The starting design was a nanobody modelled against a sulfotransferase family protein from Pseudoalteromonas. It sat on a site made largely of loops, which it met with CDR2, the adjoining framework and CDR3.

Target sequence: MTKHKFLVTGLPRTGTTSLCIAALGAGYKTAHTAYTRQALDCAEFIADTPVFADYEKLYALYPEVKIVHLTRDFEQWLPSIKRLMTAMKENLLSQKGGFNDTIKRCYLETFPDFDKHFEDDGYWRDCYCKHHDRVLSFAKMNHIPIIMVNLTATDAEQTLAEFIGVTQEKVTIPHVNIGGKVTAWKWFSHPNKVESTRNGKADKDTALFSMQVRSST

Starting binder sequence: EVQLVESGGGLVQPGGSLRLSCAASGFTVYTAIVAWFRQAPGKEREGVSGIVPKARLTYYADSVKGRFTISSDNAKNTVYLQMNSLRPEDTAVYYCARRKPKSLSLEDLGEVEYWGKGTLVTVSS

A model of the two together, with the target as the first chain:
């Protein structure tokens, strides 16, 4: 029985790694990115890719999910997302980039034409607000339990603990993005960490997400 | 007084193995964040690996992941770094460090509260 399944929404750079580490410490099987059905089925917390683009499709697969929606002050988020997208640009836009089709789709749907609009702060604000508003509207329309968490808030640990149904001492949200430097999820090991793919490139079938993408055009 | 005493350094051939120990006193390793850093001659000190024993969490720099394993023995209040498949570029002084609470980064040296004195590891033919 999978009675505990949480989708961690919010755009990249809103603290998904810190939240996932907190979920690991609280005893949950946790995936930060998930590219296989096995990873989606196994994880109790799922964050980042594909969640920020596909949370509606994931709800259809797992109708008992709850949503933890991450927020971040736009002025802090903007330079961070721009650094990320700069680093990912070649892999996202090149035909032979190292990214799989799912990550390319999720980012390009969320940040359409980001290269053309890179220096337009209004563009980035629109992307941020569109995602935020759509998640909240989707949860409201479907009566999905949801909280908003800003990880810099003094009550973030208490808010998360109450929502997931554990005592506050089981939730510790670490600082992994100190001084603007980011510690990658791939660096962390935990018995409950769910890997994004079971066999790396052998998990080539992403039809789950590809079928849903065709239906949305 | 908080102290971190490293041991286990030495000379080893490429492909060899070495195990570093960090004996801690003045605090409990189980509830702390303990990390290994290293500094090669002429280079800046860099993070290698960290552990949060209470959270069952370990983490590694890309350059050592798969080759190095951090662990702790809470009864001995000691942290270990098992180093396998050693390469000449692993030659450095290795430092045990206690980080500020909740600070997991391997890259921000300003978040280190206490440093050990270091132990030299030389990987050479």
């Amino acid at each position: 029985m999978t009675k505990h399944k949480f989708l961690v929404t919010g755009l990249p750079r809103t603290g998904t790694t810190s939240l996932c580490i907190a979920a690991l410490g609280a005893g949950y099987k946790t995936a930060h990115t998930a590219y296989t059905r096995q990873a989606l089925d196994c994880a109790e917390f799922i964050a980042d890719t594909p969640v920020f683009a596909d949370y509606e499709k994931l709800y259809a697969l797992y109708p008992e999910v709850k949503i933890v929606h991450l927020t971040r002050d736009f002025e802090q988020w903007l330079p961070s997302i721009k650094r990320l997208m700069t680093a990912m640009k070649e892999n996202l836009l090149s035909q032979k980039g190292g990214f799989n089709d799912t990550i390319k789709r999720c980012y390009l749907e969320t940040f359409p034409d980001f290269d053309k609009h890179f220096e337009d702060d209004g563009y980035w604000r629109d992307c941020y607000c569109k995602h935020h508003d759509r998640v909240l509207s989707f949860a409201k329309m479907n009566h999905i339990p949801i909280i908003m968490v800003n990880l810099t808030a003094t009550d973030a640990e208490q808010t998360l603990a109450e929502f997931i149904g554990v005592t506050q001492e089981k939730v510790t949200i670490p600082h992994v993005n100190i001084g603007g430097k980011v510690t990658a999820w791939k660096w962390f090991s935990h018995p409950n960490k769910v890997e994004s793919t079971r066999n790396g490139k052998a998990d080539k079938d992403t039809a789950l997400f590809s079928m849903q993408v065709r239906s949305s055009t | 007084e908080v102290q971190l005493v490293e041991s286990g350094g030495g000379l080893v051939q490429p492909g060899g193995s070495l195990r570093l120990s960090c004996a801690a006193s003045g605090f409990t390793v189980y509830t702390a964040i303990v990390a290994w850093f290293r500094q090669a001659p002429g280079k800046e000190r860099e993070g290698v690996s960290g552990i949060v024993p209470k959270a069952r969490l370990t983490y590694y720099a890309d350059s050592v992941k798969g080759r190095f394993t951090i662990s702790s023995d809470n009864a001995k209040n000691t942290v270990y770094l098992q180093m396998n498949s050693l390469r000449p570029e692993d030659t450095a002084v290795y430092y045990c460090a206690r980080r500020k609470p909740k600070s997991l980064s391997l890259e921000d040296l300003g978040e280190v509260e206490y440093w050990g004195k270091g132990t030299l590891v030389t990987v050479s033919s």

Numbering runs sequentially along each chain and follows no antibody scheme. Binder Thr58 and Tyr60 paired backbone to backbone with target Ser189 and Trp187, while binder Leu57 and Tyr59 rested on target Phe188, and binder Asp62 formed a salt bridge with target Lys186. In CDR3, Lys102 and Leu104 hydrogen-bonded to the main chain of target His175. All structures, and all judgments of whether binding rose, fell or held, were computed rather than measured. Each mutant was made from, and compared with, the best design so far, called the reference.

The first mutant changed binder serine 103 to leucine, at a CDR3 position that had only grazed target His175. It was predicted to associate far less readily than the reference and was set aside. No reliable bound arrangement emerged, so contacts could not explain the loss. Leucine may have been too long for a position between residues anchored by their backbones.

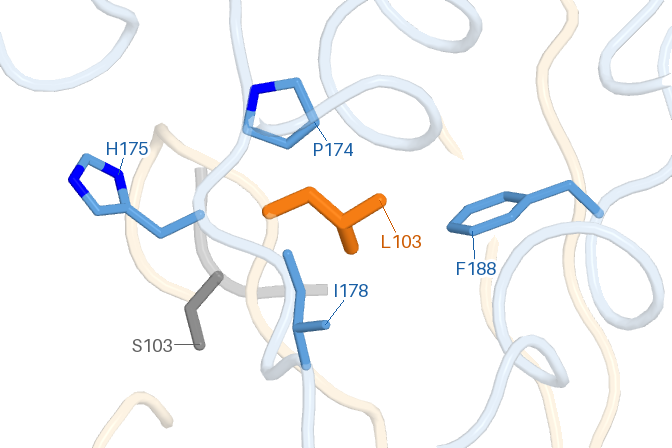
Binder serine 103 to leucine, with the old side chain in gray, the new one in orange, and target Pro174, His175, Ile178 and Phe188 in blue. Each close-up shows one of several predicted models, with close polar atoms joined by dashes; the discussion ignores those that don't recur across predictions.

In CDR2, arginine 56 to serine shortened a side chain that had lain against target Pro191. The computed verdict was that binding held steady, and arginine stayed. Serine merely brushed target Ser189, His190 and Pro191, which suggested that the arginine's packing had contributed little.

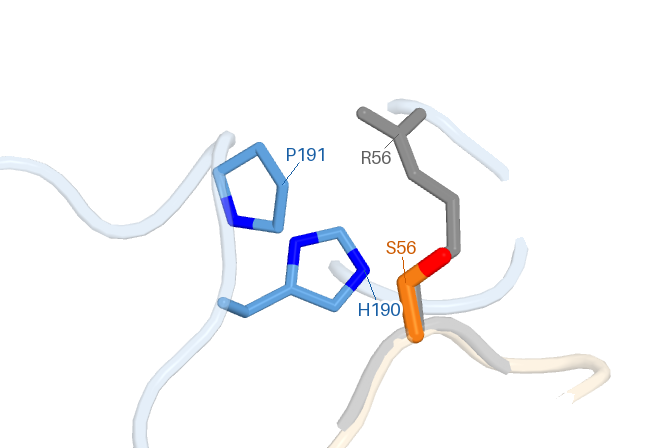
Binder arginine 56 to serine, beside target His190 and Pro191.

Glutamate 107 to aspartate altered a CDR3 residue in marginal contact with target Lys181 and Trp187. Under this substitution, predicted binding was better, and the mutant became the reference. Aspartate formed a salt bridge with Lys181. Being one methylene shorter, it may have presented the same charge in a better position, with less flexibility to lose.

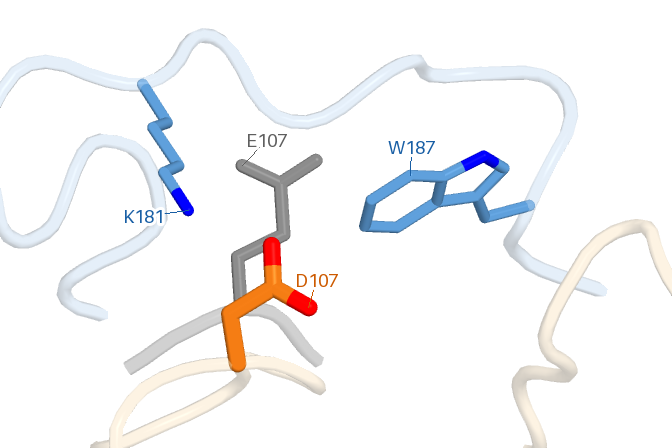
Binder glutamate 107 to aspartate, with target Lys181 and Trp187.

Next to it, aspartate 108 to alanine removed a charge that had scarcely reached target Ile178. This mutant was expected to associate more readily than the reference and replaced it. Alanine settled against Ile178. Elsewhere, binder Leu57 packed against target Ile21, binder Asp62 against target Trp187, and the backbone of binder Leu106 bonded to target Thr183. A methyl group probably suited the nonpolar isoleucine better than a carboxylate, which is costly to strip of water.

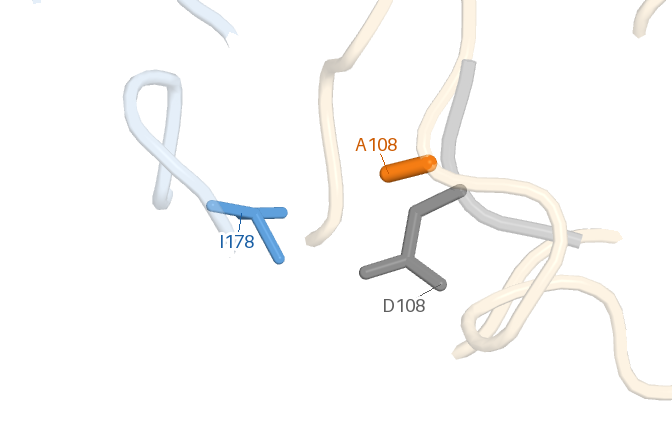
Binder aspartate 108 to alanine, next to target Ile178.

Binder leucine 106, which leaned on target Trp187 besides bonding to Thr183, was then changed to tyrosine. The predicted verdict was no real change, and leucine was retained. Tyrosine kept those contacts and added packing against target Val182 and Thr183, while binder Ser105 gained hydrogen bonds to target His175 and Ile178. The contacts did not explain why this fuller interface brought no benefit.

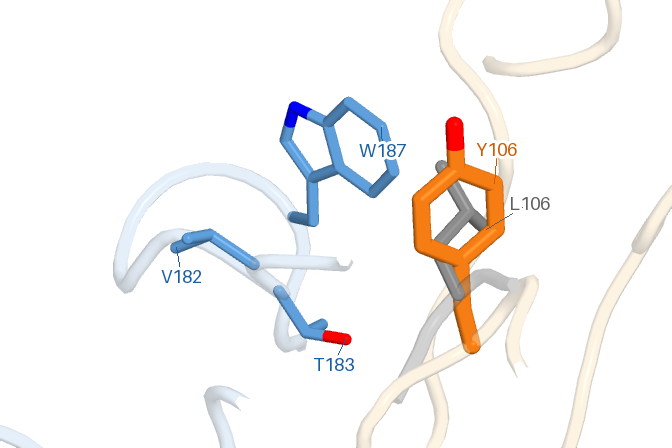
Binder leucine 106 to tyrosine, among target Val182, Thr183 and Trp187.

A double mutant combined alanine 55 to glutamine in CDR2 with aspartate 107 to glutamate. The alanine's backbone had bonded to target His190, and the aspartate, in the current reference, only skimmed target Lys181. Under the pair, modelled binding was essentially unaffected, and neither was kept. Glutamine preserved the backbone bond, lay against target Gly25 and hydrogen-bonded to target Thr172. Glutamate packed against Lys181, and binder Leu106 lost its bond to target Thr183. A gain at one position may have offset a loss at the other.

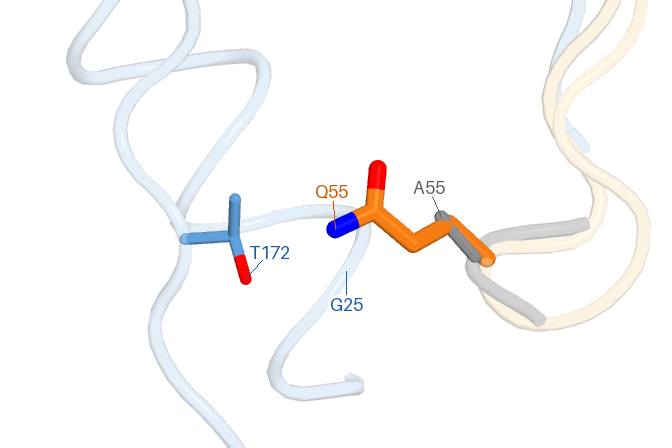
Binder alanine 55 to glutamine, with target Gly25 and Thr172.

Binder alanine 55 to isoleucine was next paired with leucine 104 to valine. The alanine had offered its backbone bond to target His190, and the leucine had nestled among target Ile21, Pro174 and Phe188. The mutant was predicted to associate more readily than the reference, and both substitutions were carried forward. Isoleucine added packing against target Gly25, valine gave up Ile21 but held Pro174 and Phe188, and both kept their backbone bonds. Binder Lys102 ceased to rest on target Thr172. The branched nonpolar side chains plausibly fitted the surface better, although neither could be credited alone.

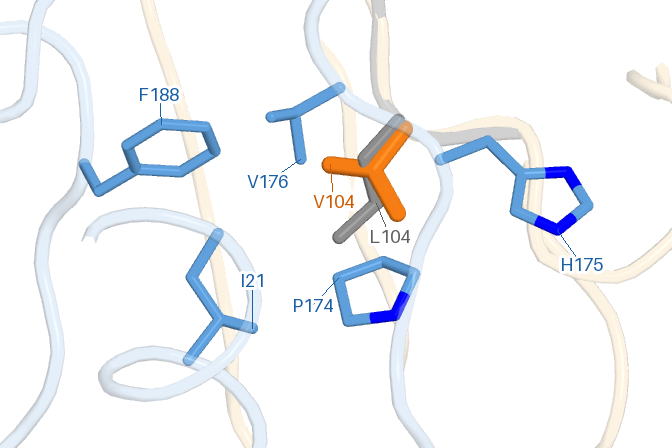
Binder leucine 104 to valine, with target Ile21, Pro174, His175, Val176 and Phe188.

Glycine 110 to aspartate placed a charge at a CDR3 position with no lasting target contact. By the computed verdict, binding stayed level, and glycine remained. Aspartate also made no persistent contact, so the position probably lay outside the interface.

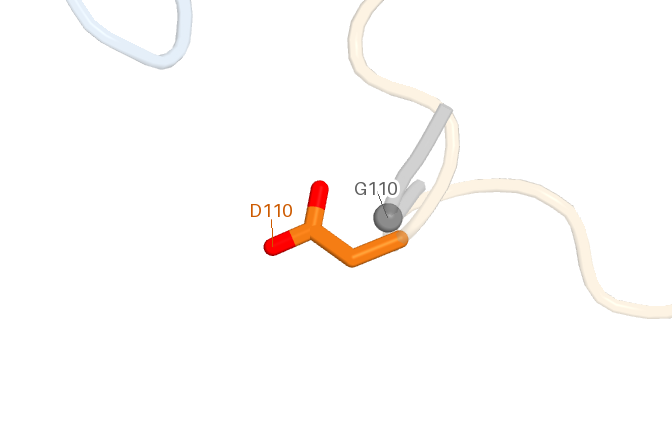
Binder glycine 110 to aspartate, with no target residue near enough to be drawn.

In CDR1, isoleucine 33 to serine changed another residue that had not consistently touched the target. Under this substitution, predicted binding was worse, and the reference stood. Serine likewise stayed clear, although binder Lys102, Val104 and Asp107 gained packing against target Thr172, Val176 and Lys181, respectively. These contacts did not account for the decline. The isoleucine may have supported the binding loops from within the nanobody.

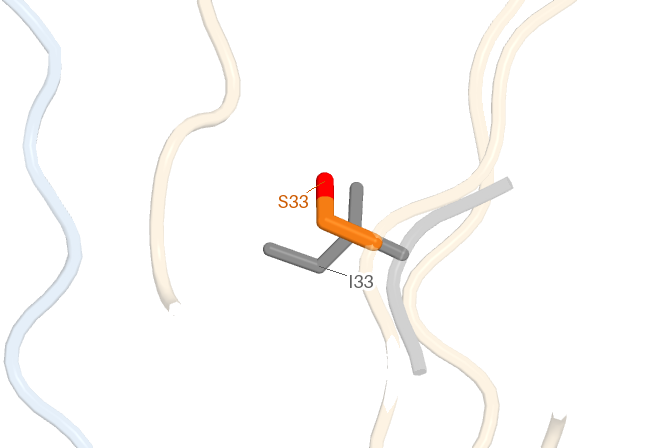
Binder isoleucine 33 to serine, with no target residue close enough to appear.

Binder isoleucine 55 to arginine put a long, charged side chain where the old one had covered target Gly25. The mutant was expected to associate less readily than the reference and was dropped. Arginine kept the backbone bond to target His190 and hydrogen-bonded to target Thr172, against which binder Lys102 also packed, but the Gly25 contact disappeared. The new polar bond apparently did not repay the lost nonpolar fit.

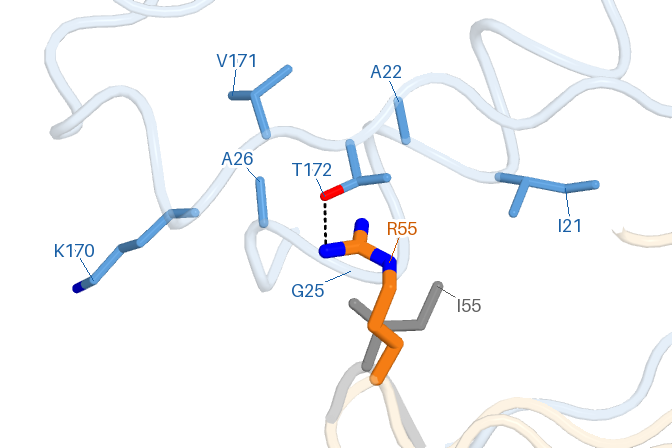
Binder isoleucine 55 to arginine, near target residues including Ile21, Gly25 and Thr172.

Binder serine 103, in light contact with target His175 and Ile178, was then changed to valine. The modelled verdict was steady binding, so serine stayed. Valine touched the same residues just as lightly, and binder Lys54 gained a hydrogen bond to the backbone of target Glu169. Taken with the leucine mutant, this suggested that compactness mattered more here than polarity.

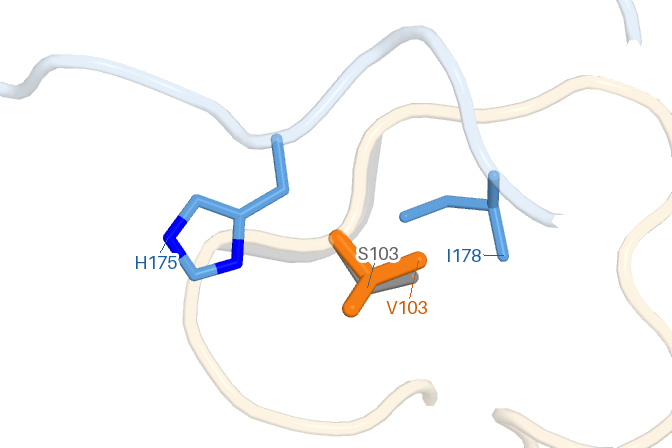
Binder serine 103 to valine, beside target His175 and Ile178.

Lysine 102 to tyrosine and valine 104 to leucine were made together in CDR3. The lysine had formed a salt bridge with target Glu157, and the valine had rested on target Pro174 and Phe188. Under the pair, predicted binding was far worse, and both were discarded. Tyrosine lay against target Thr172 without the salt bridge, leucine again reached target Ile21, and both retained their backbone bonds to target His175. Losing the charge pair was a likely cost, but it could not be separated from the effect of the larger residue at 104.

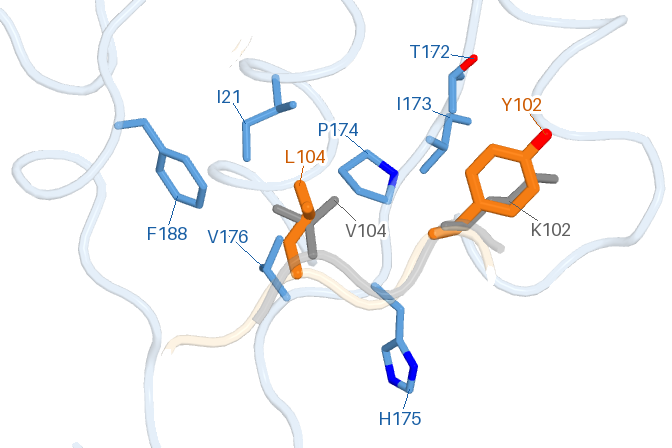
Binder lysine 102 to tyrosine and valine 104 to leucine, with target residues including Ile21, Thr172, Pro174, His175 and Phe188.

Another CDR3 mutant joined arginine 99 to leucine with serine 105 to glycine. The arginine had made no sustained target contact, and the serine had only brushed target Val176 and Ile178. This mutant was predicted to associate more readily than the reference and took its place. Leu99 remained off the interface and Gly105 just grazed target Asn177 and Trp187, but binder Val104 now packed against target Val176 and bonded through its backbone to Asn177. Binder Ala108 and Glu111 left target Ile178, and binder Asp62 lost its hydrogen bond to Trp187. Glycine's conformational freedom may have let the loop follow the target's main chain more closely, though an indirect effect of Leu99 was also possible.

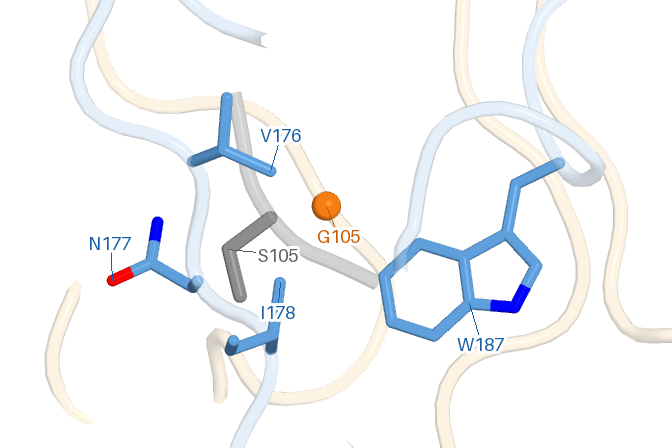
Binder serine 105 to glycine, with target Val176, Asn177, Ile178 and Trp187.

Binder valine 104 to leucine was then combined with aspartate 107 to glutamate. The valine had lain among target Pro174, Val176 and Phe188, and the aspartate had come to hydrogen-bond with the backbones of target Asn177 and Gly179. The computed verdict was that binding worsened greatly, and neither was adopted. Leucine reached target Ile21 but lost Val176 and Phe188, while glutamate shifted to target Lys181. Binder residues 104, 106, 107 and 108 all lost their hold on Asn177. Each substitution added only a methylene, yet together they seemed to push the loop out of register.

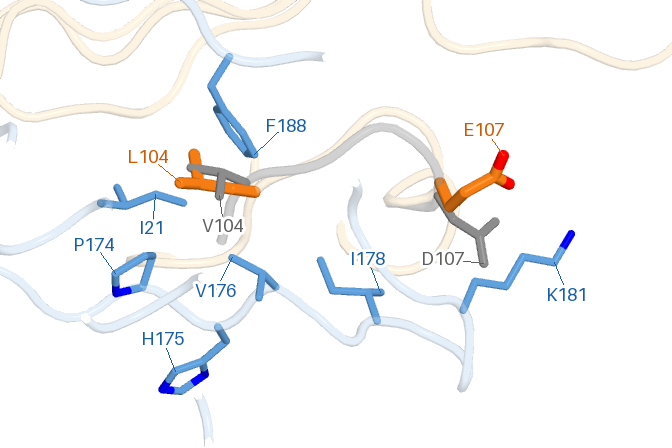
Binder valine 104 to leucine and aspartate 107 to glutamate, with target residues including Ile21, Pro174, Val176, Lys181 and Phe188.

Lysine 54 to glutamate reversed a CDR2 charge at the fringe of target Glu169. Under this substitution, expected binding was about the same, and lysine was kept. Glutamate made no stable target contact, while binder Leu57 gained packing against target His190. Any attraction between the lysine and Glu169 had presumably been weak.

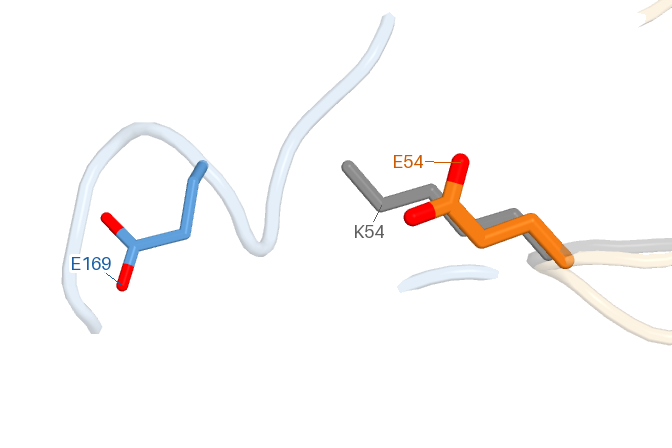
Binder lysine 54 to glutamate, near target Glu169.

Binder leucine 106 to phenylalanine changed a residue that had rested on target Trp187 and paired with the backbone of target Asn177. The mutant was predicted to associate less readily than the reference and was not retained. Phenylalanine preserved both contacts, but binder Asp107 lost its hydrogen bond to target Gly179, and binder Lys65 was no longer close to the like-charged target Lys193. Since tyrosine had been tolerated earlier, an aromatic ring may have become awkward only once the loop lay along Asn177.

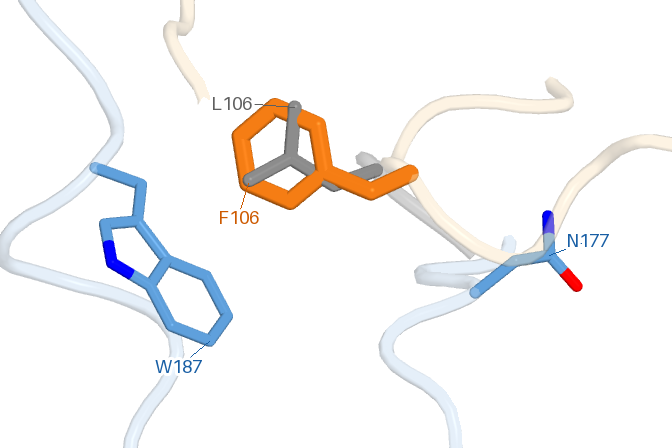
Binder leucine 106 to phenylalanine, with target Asn177 and Trp187.

The best design overall carried alanine 55 to isoleucine, arginine 99 to leucine, leucine 104 to valine, serine 105 to glycine, glutamate 107 to aspartate and aspartate 108 to alanine. It was predicted to bind far better than the starting design, and its interface was modelled with confidence.

Final binder sequence: EVQLVESGGGLVQPGGSLRLSCAASGFTVYTAIVAWFRQAPGKEREGVSGIVPKIRLTYYADSVKGRFTISSDNAKNTVYLQMNSLRPEDTAVYYCARLKPKSVGLDALGEVEYWGKGTLVTVSS

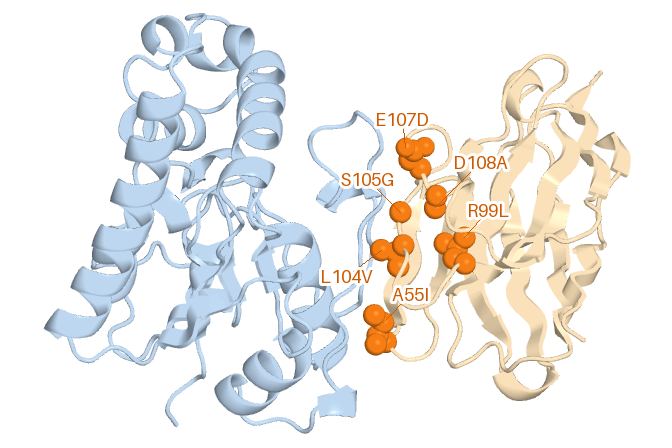
The whole final complex, with the target in pale blue, the binder in pale orange and the side chains that differ from the start as orange spheres.

Against this target, the predictions favored a binder that laid its backbone along the target's own. Binder Thr58 and Tyr60 paired with target Ser189 and Trp187, supported by nonpolar packing from binder Leu57 and Tyr59 and by the salt bridge from binder Asp62 to target Lys186, although none of these positions was varied. In CDR3, Lys102, Val104, Leu106 and Asp107 ran along the target backbone at His175 and Asn177.

The favored binder side chains were a branched nonpolar one at 55 against target Gly25, a positive one at 102 facing target Glu157, and a mostly compact run thereafter: serine or valine at 103, valine at 104, glycine at 105 (tested only with leucine at 99), leucine at 106, aspartate at 107 and alanine at 108. Positions 54, 56 and 110 tolerated the substitutions tried. The predictions disfavored serine at 33, arginine at 55, leucine at 103 and phenylalanine at 106, as well as leucine at 104 combined with either tyrosine at 102 or glutamate at 107. Close backbone pairing appeared to matter more than the extra contacts that a larger side chain could reach.